The starting design is an antibody Fv set against a C6 domain-containing protein from Strongyloidea. All structures here are modelled, so every effect on binding is a prediction rather than a measurement.

Target: MMICSSAACMTCMASQVSFDKANGDPGRIDSSFRLEMPDPATGCLRLTAICTAQQGFFAFMEFNVNQGGPVENQNMGQVVEALLECMNGAWFYMGIRQVNSVQCTEAPF

Starting design: VH: EVQLVQSGPELKKPGASVKVSCKASGYTFTDYAINWVRQAPGQGLEWMGWILPDTGETTYADDFKGRFVFSLDTSVSTAYLQISSLKAEDTAVYYCERGPKYGNWGQGTLVTVSS VL: DIQVTQSPSSLSASVGDRVTITCITSTDPGYKMNWYQQKPGKVPKLLISGASKLQPGVPSRFSGSGSGTDFTLTISSLQPEDVATYYCLQISYLQWTFGQGTKVEIK

In silico complex, binder last:
């Protein structure tokens, strides 16, 4: 089991993740994020990646261009949020997938 | 109760046109896309594309670009599928569907194209 | 181009048997995989959305699982009323692709 060291898990910056914008391709929408409070038990940094679709659409979140997305996509919701945690100076989804970019798309319900 | 009620069966000759209707009720029509799905006799399901009732925007699957046109009349909460220059291979049941999340399907419209 | 390979194309099993149907996709759909049941002469019925979410009113013997590009519909104990053709649907961006279907019959 990987253990996050206190120094290496406090050094991440949101700018290390490219939150891609809509680029004119059909169905592509802006991605965004929200900074979270650091984990109160460990001090490790956290942020939430966010895809928000328009009314009547559900959002899809993808990591690292065509490398799949979070399990939260399963909810087929208008909003997809995925928690990223700082580990060893990089942002990770569920402790195992390093995330360097986020892409959002939408499709109608 | 959400309902999608489609127009009745059509018998057409090659070269003719047909317009299938899909009248929605039980929800806000402009909030959800209408999908169209084809099923040829004895065959599987094929997604044809969707139309957005609030903007009129459409997306067509590659095999359905050209002779297949989606349209709307929002005043009566109705979506339409028009097929022009009918061919024998267009013989199929055509379904409308309110999106993949909730599973609301019309009853299907059989279009038969024969000489 | 998105491809979905559904297997088997047909199967025959006894009442009470465990039945497994698989869809393999050419790209990772991000869990956007639905499963439909179509009984003879009927319209398709959504059974499972988002790979694993059982729809209201669907018997608990149906379940969905999978991740990446491999997805499975399982019927834990086949019943006579489960005779139908089953389809997966991959939803990926603006291209939606049905599997070819699996016809399930009782021996």

Numbering runs sequentially along each chain, not by an antibody scheme. Residues marked heavy or light belong to the binder, and all others to the target.

The heavy chain gathers around the target's C-terminus. Heavy A33, W50 and L52 meet P108, heavy Y32 meets F109, and heavy P100 and K101 lie between F109 and M76. Light I91 and K32 cover the strand residues F58 and F60, light Y31 leans on a short helix at V71 and Q74, and light L94 reaches the loop residue P26.

## Round 1: heavy 31

With D to F at heavy position 31, the complex is likely no different in strength from the starting one. In CDR-H1, the aspartate only grazes Q55 and G56, whereas the ring rests against Q55. A polar neighbour probably offers phenylalanine little hydrophobic reward. The starting design stays.

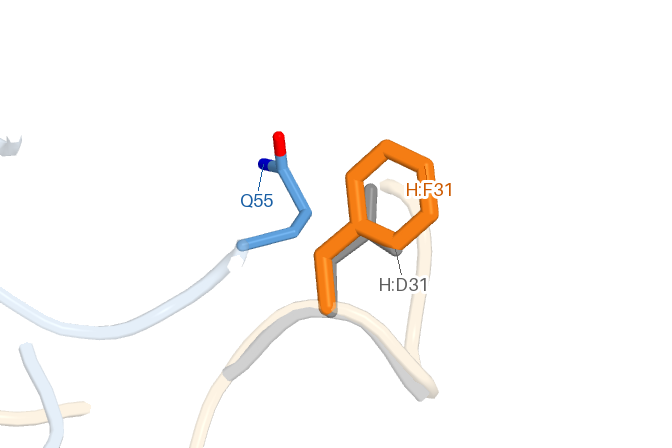
D to F at heavy 31 beside Q55, with the old side chain gray, the new one orange and the target blue. Only one of the repeated predictions is pictured each time, with dashes for its possible hydrogen bonds; a bond that most other predictions lack is treated as absent in the text.

## Round 2: light 91 and 94

The computed effect of I to F at light position 91, together with L to D at light position 94, is positive for binding. Both lie in CDR-L3. The isoleucine meets F58, while the phenylalanine spans F58, F60 and M76, a greasy patch well suited to an aromatic ring. Light 94 touches P26 before and after. This round cannot divide the credit, and both substitutions are carried forward.

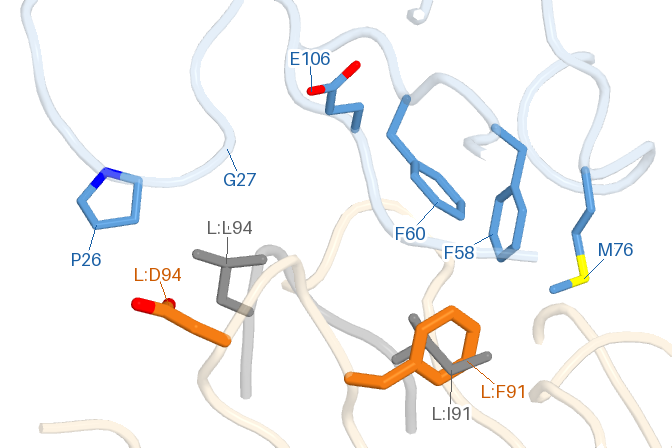
I to F at light 91 and L to D at light 94, with P26, F58, F60 and M76.

## Round 3: heavy 99

G to R at heavy position 99 yields a binder predicted to grip less firmly than the best design so far. The CDR-H3 glycine merely brushes F109. Arginine reaches F58, P108 and F109 and hydrogen-bonds to the F109 backbone, but heavy A33 loses P108, and heavy P100 loses F58 and M76. The long side chain seems to displace its neighbours, and glycine stays.

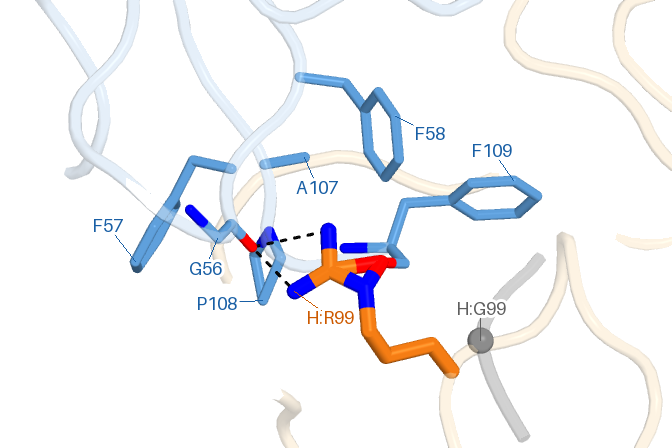
G to R at heavy 99, near F58, P108 and F109.

## Round 4: light 50

Should G to D at light position 50 be adopted, the target is expected to be held far more weakly. This CDR-L2 glycine hydrogen-bonds to Q74 through its backbone, and with aspartate the binder has no reliable placement. So close an approach may leave no room for a charged side chain. Glycine stays.

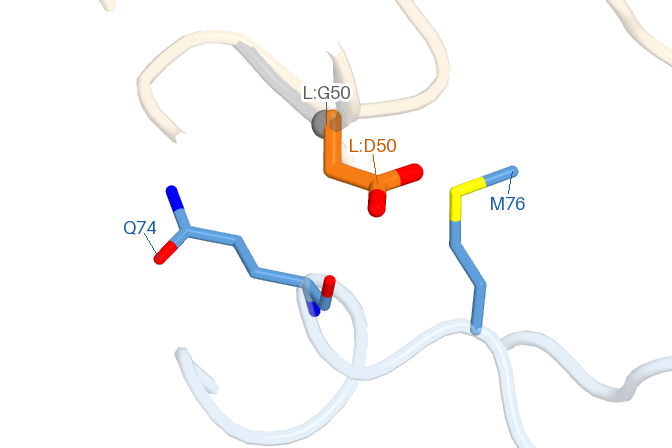
G to D at light 50, laid onto the earlier design's pose, with Q74 and M76.

## Round 5: light 30

Next to the best design so far, the variant with G to S at light position 30 is predicted to bind better. Serine keeps the glycine's backbone hydrogen bond from CDR-L1 to N73 and adds one to E62, although light D28 loses its bond to the G68 backbone. A small hydroxyl appears to suit this polar site, and it is kept.

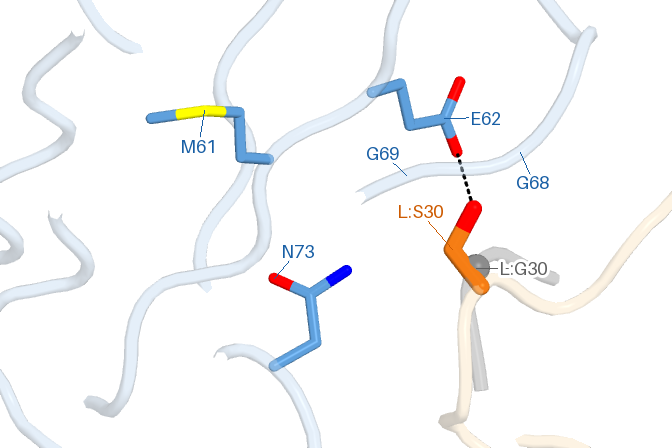
G to S at light 30, with E62, G68 and N73.

## Round 6: light 94

The complex bearing D to L at light position 94 is likely far looser than that of the best design so far. Either residue touches P26, and heavy K101 even gains contact with F109, so the contacts do not explain the drop. The reversal does show that aspartate matters in its own right, and it stays.

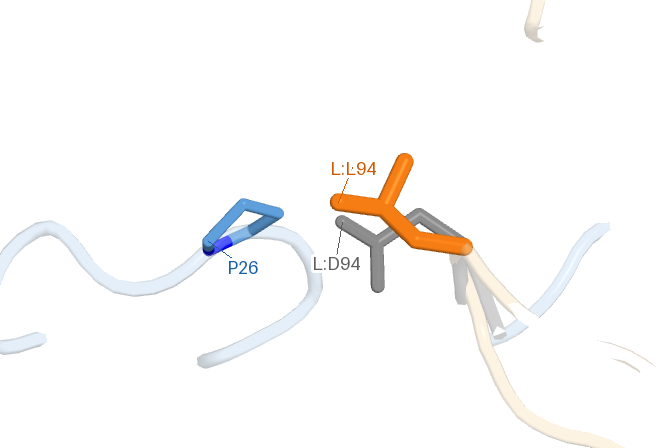
D to L at light 94, beside P26.

## Round 7: heavy 101 and light 30

K to L at heavy position 101, combined with S to H at light position 30, is computed to be strongly negative for binding. The lysine lies against M76 and bonds to its backbone, and the serine bonds to E62 and N73. The variant finds no dependable pose. Leucine lacks a polar tip and histidine needs more room, but neither can be blamed alone. Both are discarded.

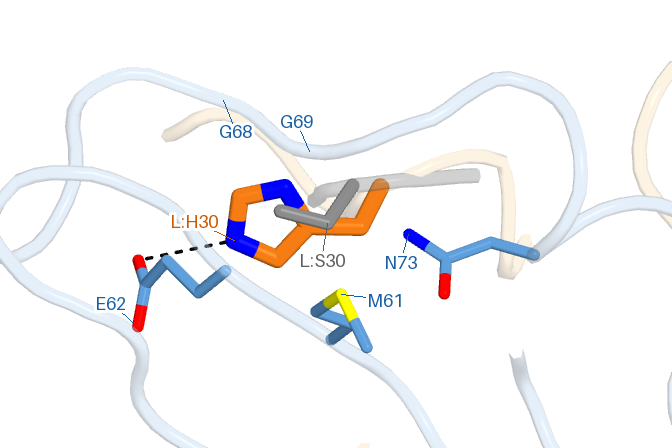
S to H at light 30, with E62, G69 and N73.

## Round 8: light 94

D to N at light position 94 gives a binder expected to grip less firmly than the best design so far. Asparagine keeps the P26 contact and nearly the same shape but has no charge. This suggests that the negative charge helps, though no charged partner is evident. Aspartate stays.

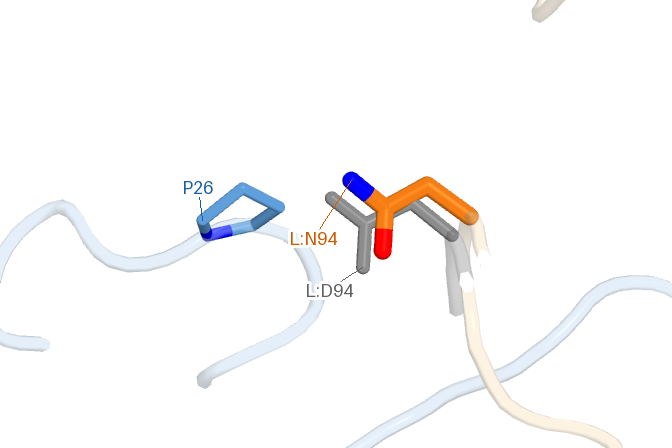
D to N at light 94, beside P26.

## Round 9: light 94

If D to P at light position 94 is adopted, the predicted hold is much weaker. Aspartate sits against P26, whereas the proline variant cannot be placed with confidence. Proline removes the charge and may also distort the CDR-L3 backbone. It is not kept.

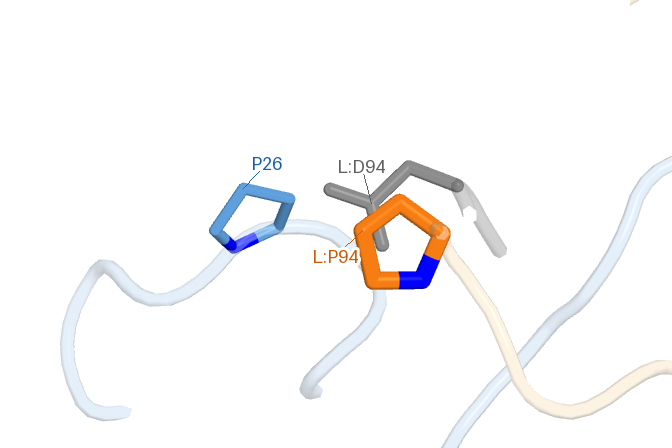
D to P at light 94, with P26.

## Round 10: light 92

Compared with the best design so far, the variant with S to R at light position 92 is predicted to bind far worse. The CDR-L3 serine only skims A107, yet arginine leaves the pose uncertain. A lightly contacting position may still lack space for a long, charged residue. Serine stays.

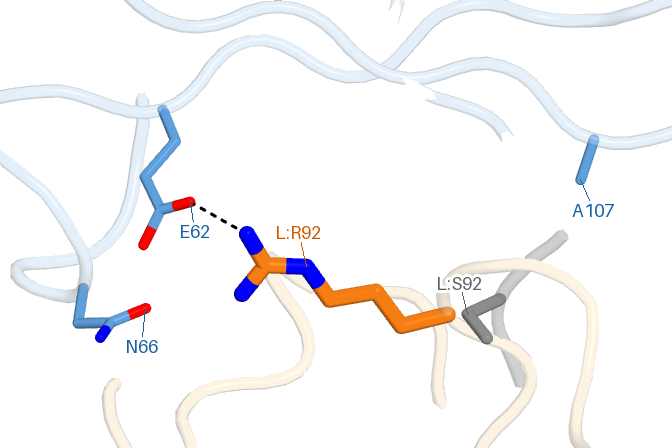
S to R at light 92, with E62, N66 and A107.

## Round 11: light 91

With F to I at light position 91, the complex is likely looser than that of the best design so far. The ring covers F60 and M76, while isoleucine reaches only F58. Heavy L52 gains P108, heavy K101 trades M76 for F109, and light G50 loses its bond to Q74. This reversal supports a separate contribution from phenylalanine, probably through its broader surface, and it stays.

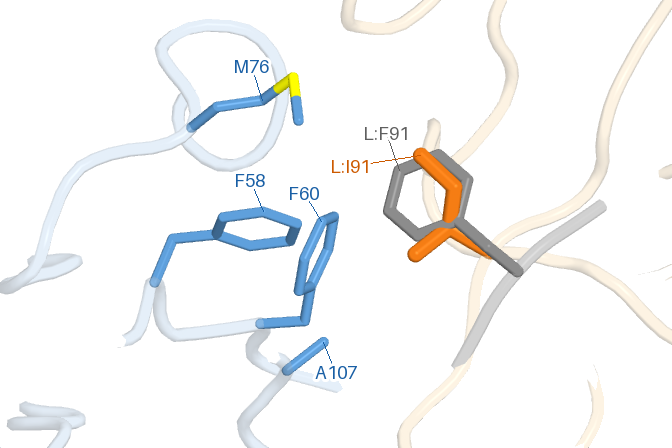
F to I at light 91, with F58, F60 and M76.

## Round 12: light 49

The computed effect of S to V at light position 49 is negative for binding. Both residues barely reach M76 from this framework position, but with valine, light Y31 loses P70. The branched side chain may shift the nearby loops, though the local contacts say little. Serine stays.

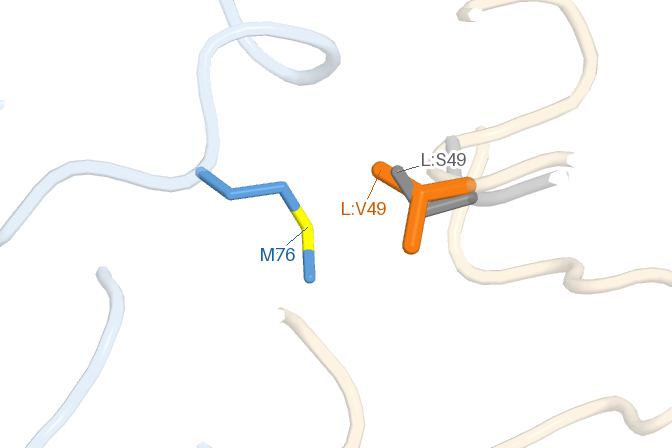
S to V at light 49, beside M76.

## Round 13: heavy 101

K to W at heavy position 101 yields a binder predicted to grip far less firmly than the best design so far. Lysine lies along M76 and bonds to its backbone, while the tryptophan variant has no trustworthy pose. A broad, rigid ring may not fit where a flexible chain does. Lysine stays.

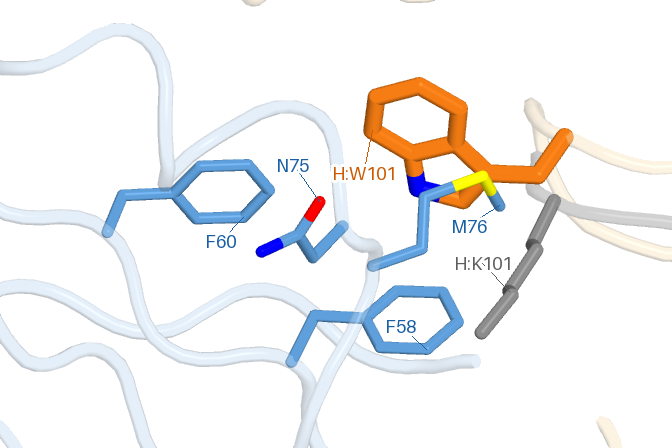
K to W at heavy 101, with F58, F60, N75 and M76.

## Round 14: heavy 100

Should P to I at heavy position 100 be adopted, the target is expected to be held more tightly. Proline here meets F58, and isoleucine meets both F58 and M76. Light K53 gains contact with Q74 and a hydrogen bond to N75, and heavy L52 gains P108. Heavy K101 and light G50 lose their bonds to M76 and Q74, respectively. Fuller hydrophobic packing and a freer CDR-H3 backbone may outweigh those losses. Isoleucine is carried forward.

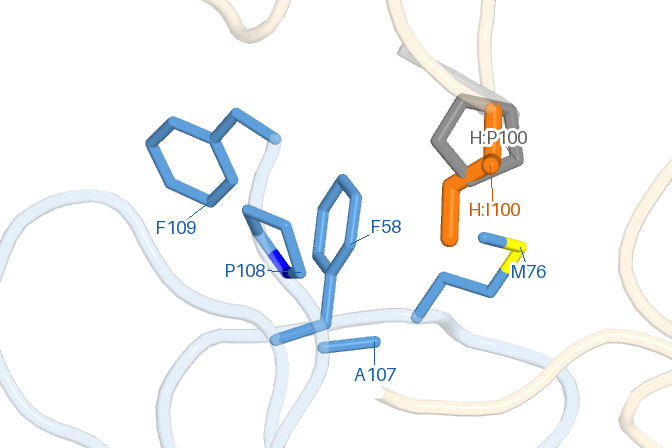
P to I at heavy 100, with F58, M76, P108 and F109.

## Round 15: heavy 101

Next to the best design so far, the variant with K to E at heavy position 101 is predicted to bind about equally well. Both side chains lie against F58 and M76. Heavy Y102 gains F109, while light K53 loses Q74 and N75. With isoleucine next door, a flexible, polar-tipped chain seems to serve whatever its charge. Lysine stays.

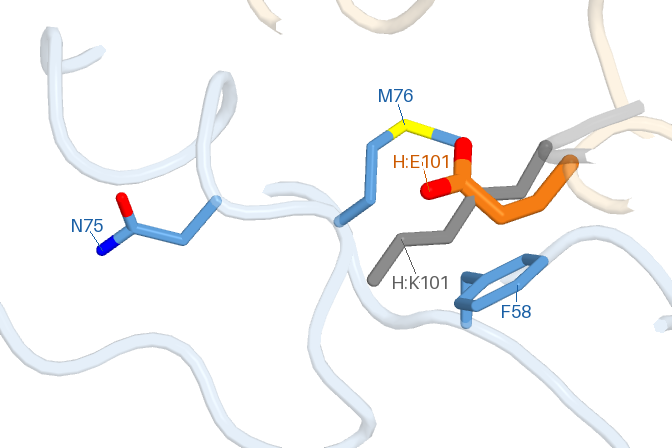
K to E at heavy 101, with F58, N75 and M76.

## Round 16: light 96

The complex bearing W to Y at light position 96 is likely tighter than that of the best design so far. The tryptophan has no lasting target contact, and tyrosine only brushes P108. That hardly explains the gain, though a smaller ring at the base of CDR-L3 may let the two chains settle differently. Tyrosine is kept.

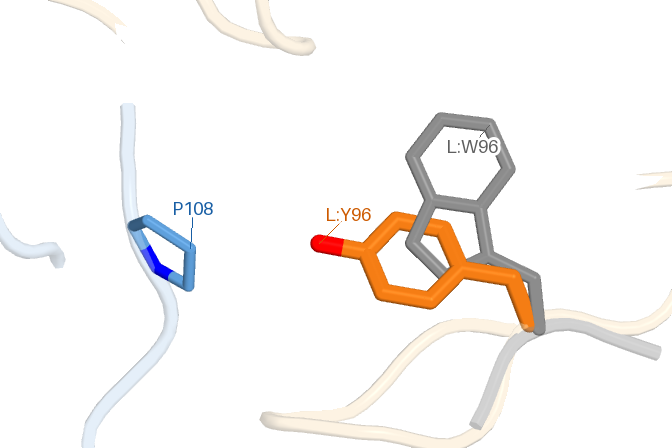
W to Y at light 96, near P108.

## Round 17: heavy 52 and light 31

L to F at heavy position 52, paired with Y to N at light position 31, is computed to be strongly negative for binding. In CDR-H2, heavy 52 keeps F57 but exchanges P108 for G56. The light tyrosine covers P70, V71, N73 and Q74, whereas asparagine makes no steady contact. Light S30 also loses its bonds to G69 and N73, and heavy K101 loses F58, which light F91 gains. Loss of the ring against the helix is a plausible cause, but neither substitution is tested alone. Both are discarded.

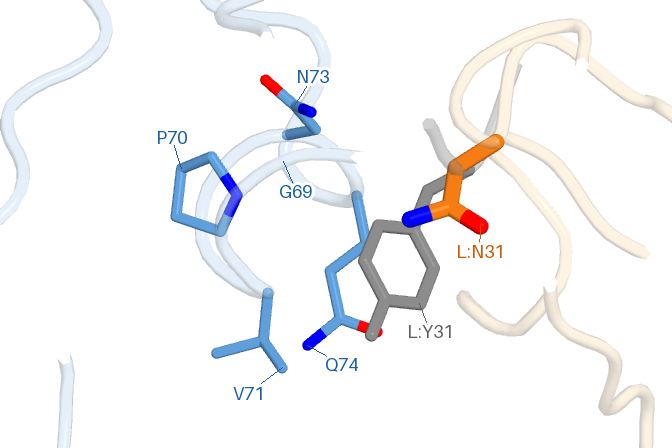
Y to N at light 31, with P70, V71, N73 and Q74.

## What the target asks of a binder

The best design overall comes from round 16 and carries heavy I100 with light S30, F91, D94 and Y96. It is predicted to bind far better than the start, with a confidently modelled interface.

Final design: VH: EVQLVQSGPELKKPGASVKVSCKASGYTFTDYAINWVRQAPGQGLEWMGWILPDTGETTYADDFKGRFVFSLDTSVSTAYLQISSLKAEDTAVYYCERGIKYGNWGQGTLVTVSS VL: DIQVTQSPSSLSASVGDRVTITCITSTDPSYKMNWYQQKPGKVPKLLISGASKLQPGVPSRFSGSGSGTDFTLTISSLQPEDVATYYCLQFSYDQYTFGQGTKVEIK

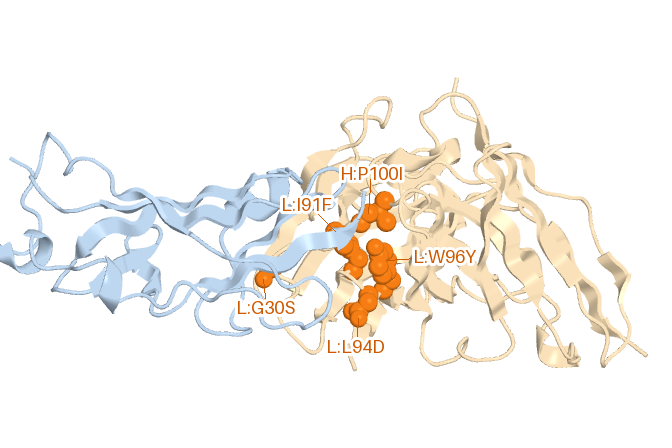
The whole final complex, with the target pale blue, the binder pale orange and the side chains that differ from the start as orange spheres.

The predictions favor hydrophobic cover over F58, F60 and M76, with an aromatic ring at light 91 and a branched aliphatic residue at heavy 100. Heavy Y32, A33, W50 and L52 enclose P108 and F109, and light Y93 spans P26, G27, F57 and E106. Along the helix and its adjoining loop, light Y31 supplies a flat surface, while light S52, K53 and S30 supply hydrogen bonds. In the final model, that last serine bonds to G69 and N73 rather than E62.

They also favor aspartate at light 94 and tyrosine at light 96, for reasons the contacts leave open, and a flexible, polar-tipped residue at heavy 101. They disfavor tryptophan at heavy 101, leucine, asparagine or proline at light 94, and the larger residues tried at heavy 99 and light 49, 50 and 92, where glycine or serine appears to let the binder sit close.